Interviewer: The target is the histidine-phosphotransfer domain of an HPT domain-containing protein from Dikarya.

Target sequence: MTEEKRQNLQKSGLVEWSVFSELIAMDEDEEGFSKSLFQTFVDQFIETFKEIDDNIKEKNLDKLSSLGHYLKGSAAALGLIKISSQCERIQNYGHKNNFDNFELKKEEDKKLKDTDDDFWIKLIEDALENARDGFEKSKSALNDYFDDEL

Starting minibinder: SKEEVHRLFQEMMKEFFKGLWELFEEADEEEDEDDEEDEEEDDKEAQKEFLKMLRELAQELKEMR

Designer: All structures and outcomes here are computed rather than measured, with each predicted complex scored at its interface.

Interviewer: What comes of Q to I at position 47 and A to E at position 58, in the binder's second helix?

Designer: The variant is inferior by the score, so the start remains the working design. Binder Q47 grazed target V19, A76 and A77, while A58 rested against target F33. The variant cannot be placed reliably, leaving the cause open.

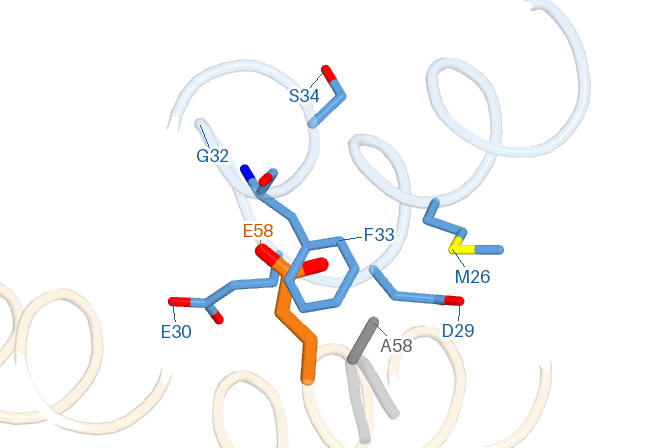
A to E at position 58, overlaid on the earlier pose near target D29 and F33, with the old side chain gray, the new orange and target residues blue. Here and below, any dashes link polar atoms that lie close in one sampled model; the text goes by what most predictions agree on, which may be fewer bonds.

Interviewer: And K to L at position 2, K to S at position 14 and W to V at position 21, in the first helix?

Designer: Together they are predicted to be advantageous and are kept. Position 2 has no lasting contact, 14 still brushes target Q44, and 21 still meets target Y70. Binder R55 gains a salt bridge to target D29, but no single replacement can be credited.

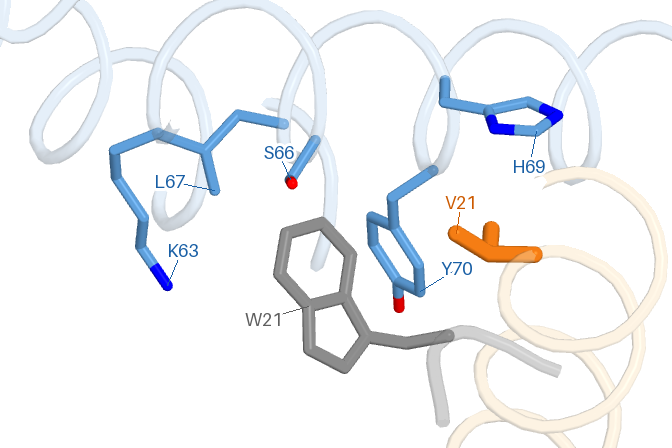
W to V at position 21, near target H69 and Y70.

Interviewer: What about V to R at position 21, with E to S at position 31 in the loop?

Designer: This is superior by the score and becomes the working design. Arginine retains target Y70 and pairs with target E51, despite the positive K63 nearby; serine grazes target H95. The binder shifts, bringing its F17, L20 and F24 against target F41, S74 and Y70 respectively, so both charge and packing may contribute.

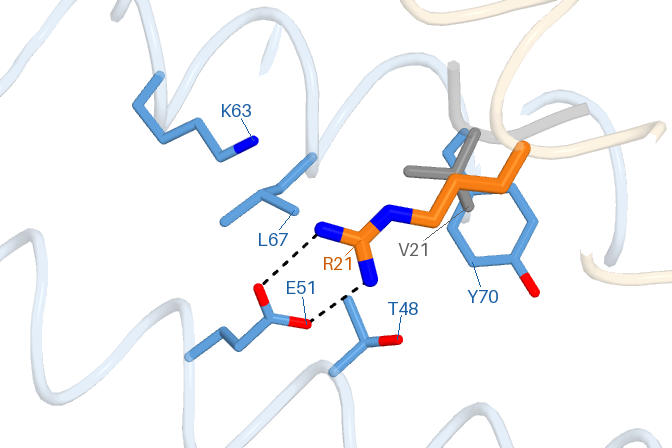
V to R at position 21 near target E51, K63 and Y70, with the old binder overlaid on the new pose.

Interviewer: In the second helix, E to L at position 39, A to K at position 58 and L to V at position 61?

Designer: The set is predicted to be damaging and is dropped. Position 39 gives up target H69 and Q91, and the shorter valine loses target F33. These losses may outweigh the lysine's added packing and salt bridge to target D29.

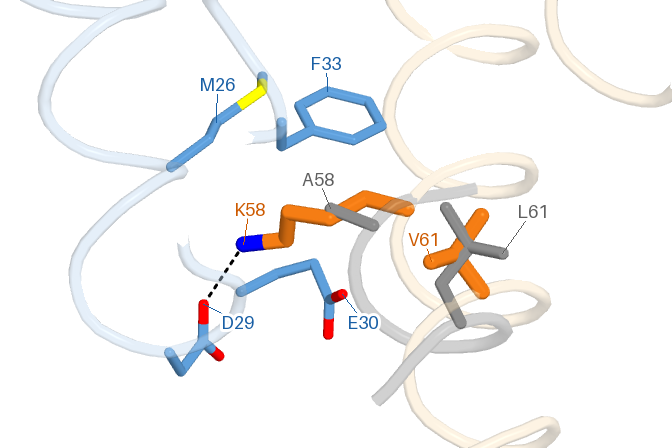
A to K at position 58 and L to V at position 61, near target D29, E30 and F33.

Interviewer: How does M to L at position 13, in the first helix, fare?

Designer: It is superior by the score and carries forward. Leucine keeps target L37 and T40 while trading F33 for S36. Its compact, branched shape may fit this surface better, and binder E40 also gains a salt bridge to target K72.

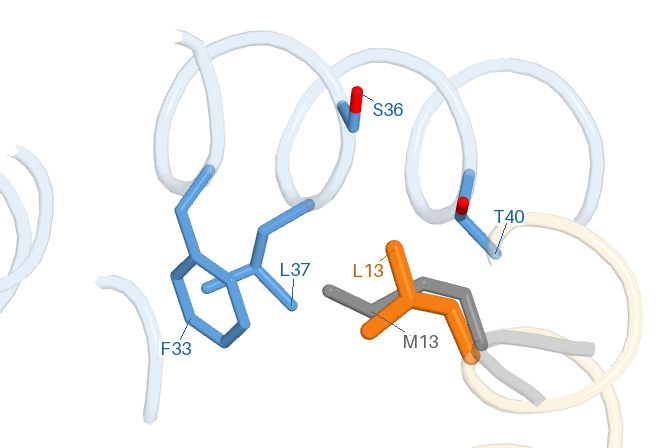
M to L at position 13, near target S36, L37 and T40.

Interviewer: And D to E at position 43, in the second helix?

Designer: That is inferior by the score, so aspartate stays. Both acids hydrogen-bond to target H69 and pair with target K72, but glutamate loses the packing against H69. Binder E39 and E40 lose contacts there too, suggesting that extra length disturbs this polar cluster.

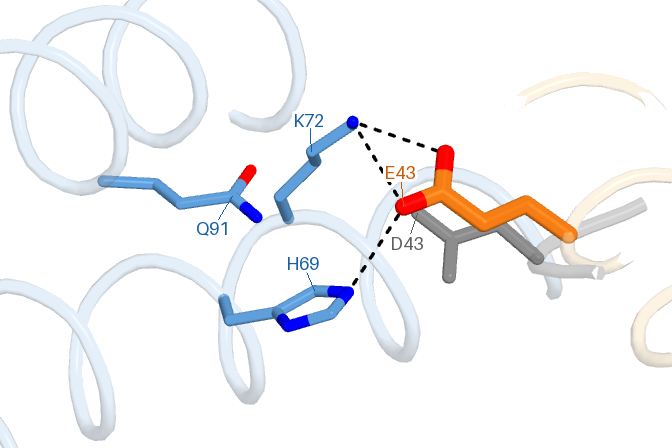
D to E at position 43, near target H69 and K72.

Interviewer: Further along that helix, L to F at position 54?

Designer: It is predicted to be severely damaging and is discarded. Leucine sits against target M26, F33 and L37. Phenylalanine also reaches target L23, A77 and L78, but binder L20, E39 and E40 lose contacts. The bulkier ring may disturb how the rest of the binder sits.

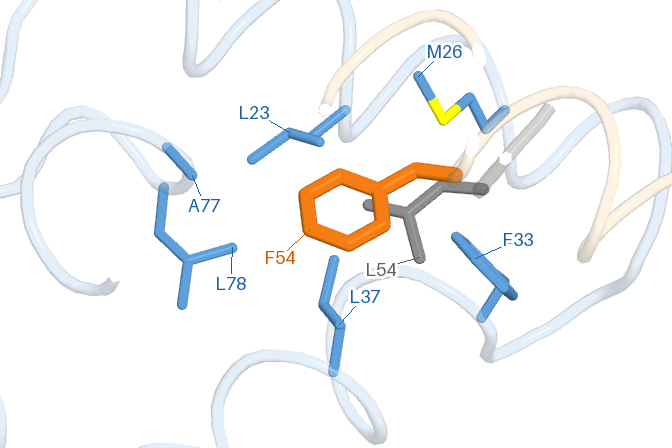
L to F at position 54, among target M26, F33, L37 and L78.

Interviewer: What does E to R at position 39 do?

Designer: It is predicted to be tolerated, with no real change, so glutamate stays. Contacts with target H69 and Q91 give way to a hydrogen bond with target N92, which may offset placing a positive charge near target K72.

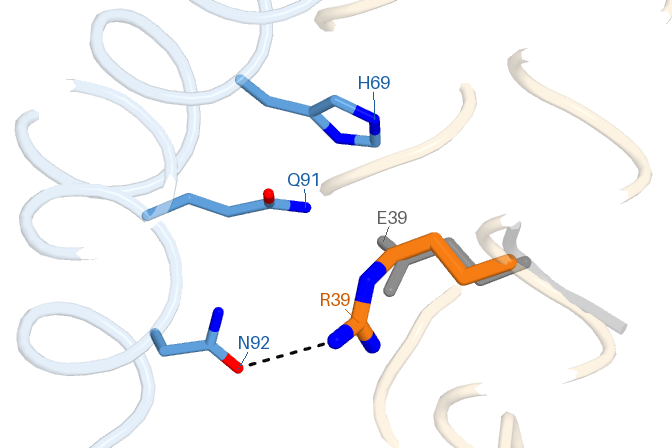
E to R at position 39, near target H69, Q91 and N92.

Interviewer: And F to I at position 17, in the first helix?

Designer: The variant is inferior by the score and is set aside. The ring spans target L37, T40, F41, Q44, S74 and L78, whereas isoleucine reaches only T40, F41 and Q44. Hydrophobicity without that reach seems insufficient.

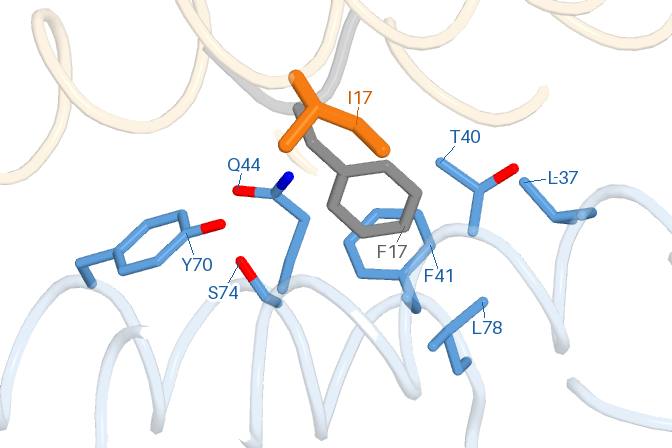
F to I at position 17, near target L37, F41, S74 and L78.

Interviewer: What about L to H at position 57, in the second helix?

Designer: It is far inferior by the score, so leucine stays. Leucine lies against target F33, which the more polar histidine only skims. Binder D28 also loses its hydrogen bond to target H69. Nonpolar cover for F33 probably matters here.

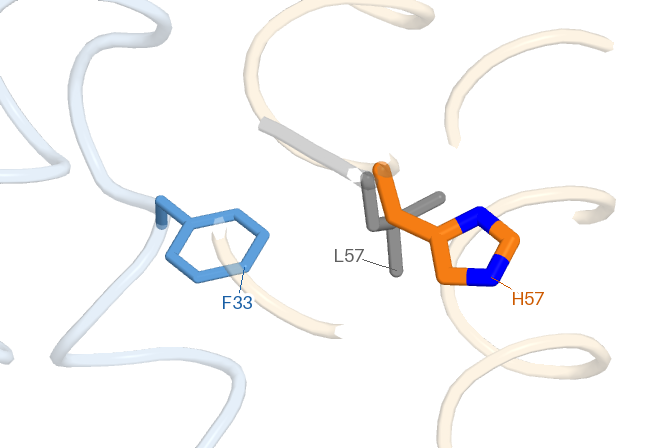
L to H at position 57, beside target F33.

Interviewer: Now F to N at position 17, E to F at position 25 and L to D at position 51?

Designer: These are predicted to be severely damaging, and none is kept. No reliable binding arrangement emerges. Binder F17 and L51 covered hydrophobic surface, including target L37 and L23 respectively, while E25 paired with target K63. Each replacement abandons that chemistry, but their effects cannot be separated.

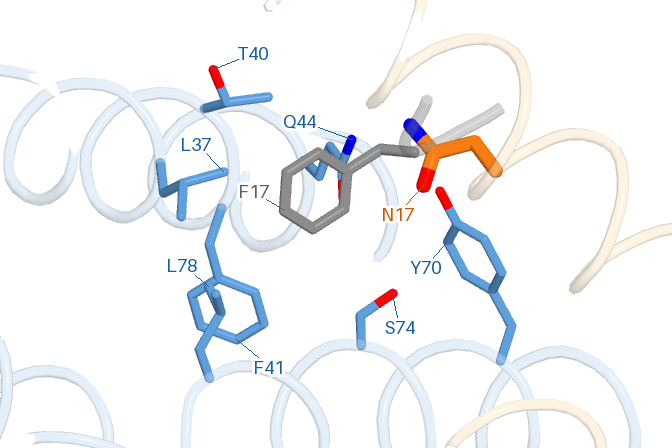
F to N at position 17, near target L37, F41 and L78.

Interviewer: And Q to H at position 47, with R to V at position 65, at the binder's tip?

Designer: The pair is far inferior by the score and is dropped. Glutamine hydrogen-bonded to the backbone of target A76, and arginine formed a salt bridge with target E30, which valine cannot make. The variant's placement is too uncertain to say more.

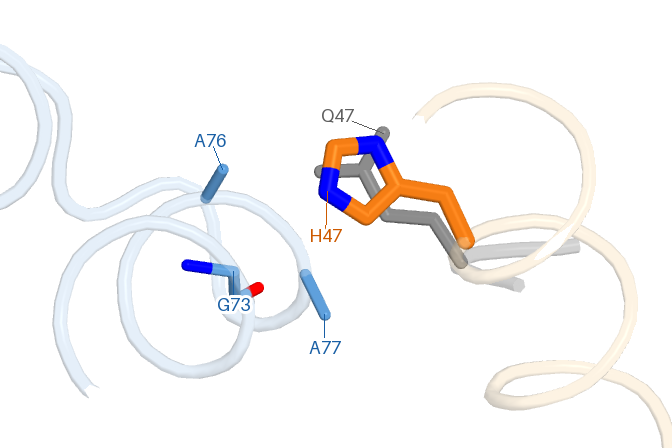
Q to H at position 47, near target G73, A76 and A77.

Interviewer: How about L to H at position 51, in the second helix?

Designer: It is predicted to be advantageous and joins the working design. Leucine lay against target E22, L23 and M26. Histidine keeps L23 and hydrogen-bonds to target E22 and the A77 backbone. Those bonds may outweigh the salt bridge lost between binder R55 and target E22.

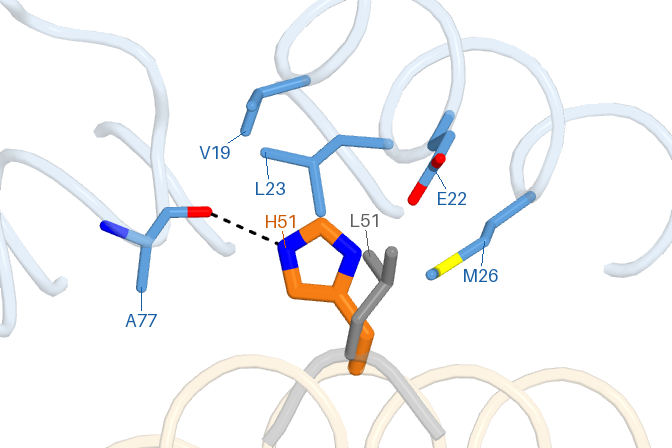
L to H at position 51, near target E22, L23 and A77.

Interviewer: In the same helix, Q to T at position 59?

Designer: It is about level by the score, so glutamine stays. Either side chain only grazes target D29, leaving little to gain or lose.

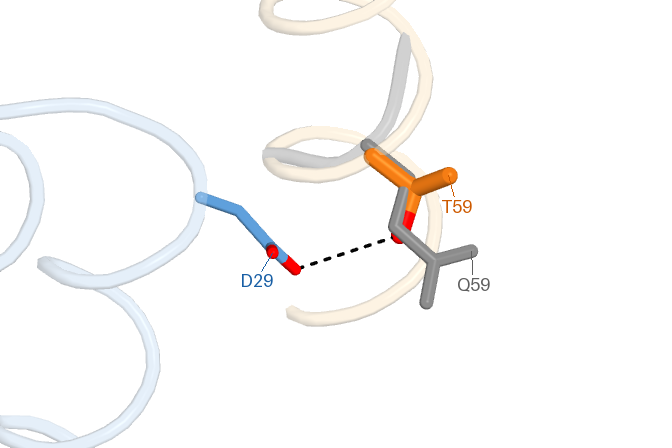
Q to T at position 59, near target D29.

Interviewer: What of F to K at position 9, in the first helix, with Q to I at position 47?

Designer: This variant is superior by the score, and both replacements are kept. Lysine preserves packing with target F33 and S36 and adds a hydrogen bond to S36. Isoleucine meets target A76 and A77, where glutamine by now met only A77. Either could help. Isoleucine also appeared in the inferior variant with glutamate at 58, which casts suspicion on that glutamate, although the surrounding sequence differed.

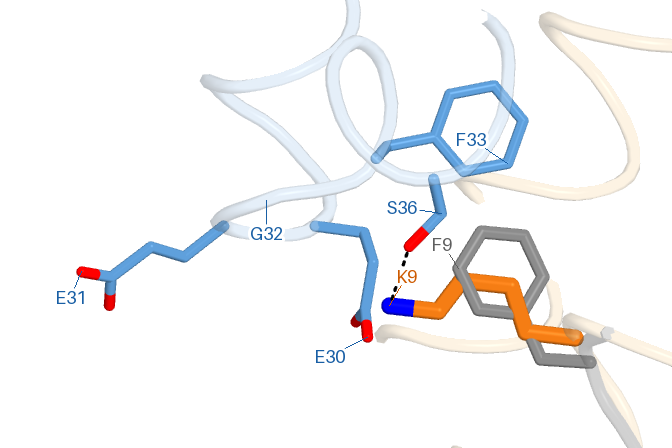
F to K at position 9, near target F33 and S36.

Interviewer: And K to F at position 62, in the second helix?

Designer: It is predicted to be tolerated but brings no gain, so lysine stays. Phenylalanine still touches target D29 without the salt bridge, and binder Q59 settles against D29 too. That bridge appears dispensable.

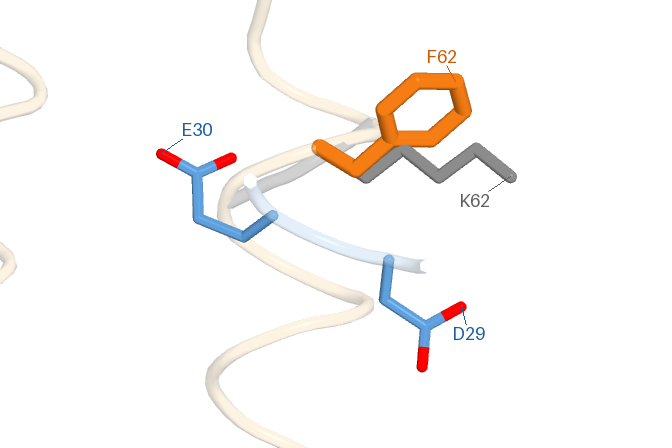
K to F at position 62, near target D29 and E30.

Interviewer: Which design is best overall?

Designer: The working design, far superior to the start by the score and with a confidently predicted interface: SLEEVHRLKQEMLSEFFKGLRELFEEADEESDEDDEEDEEEDDKEAIKEFHKMLRELAQELKEMR

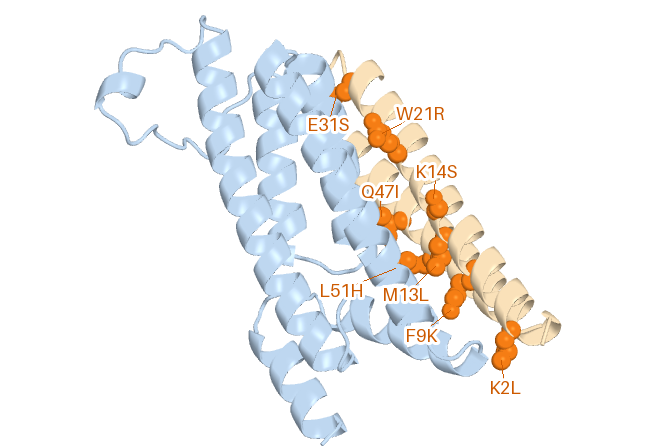
The whole final complex, with the target pale blue, the binder pale orange and side chains that differ from the start as orange spheres.

Interviewer: What does this target want from a binder?

Designer: The predictions favor a carefully sized hydrophobic core: binder L13, L54 and L57 over the target surface around F33 and L37, and aromatic F17 reaching target F41 and L78. They also favor histidine at 51, whose bond to the target A77 backbone persists in the final design, and the short acid D43 at target H69 and K72.

Around these, binder D28 hydrogen-bonds to target H69 and nearby residues, while binder R21, E25 and R65 meet opposite charges. Binder K9, R21 and I47 are supported only in combination with other replacements, and positions 39, 59 and 62 allow some variation.

The predictions argue against extra bulk at 54, extra length at 43, a smaller side chain at 17 or a polar one at 57. Added local contact may not pay when contacts elsewhere are lost.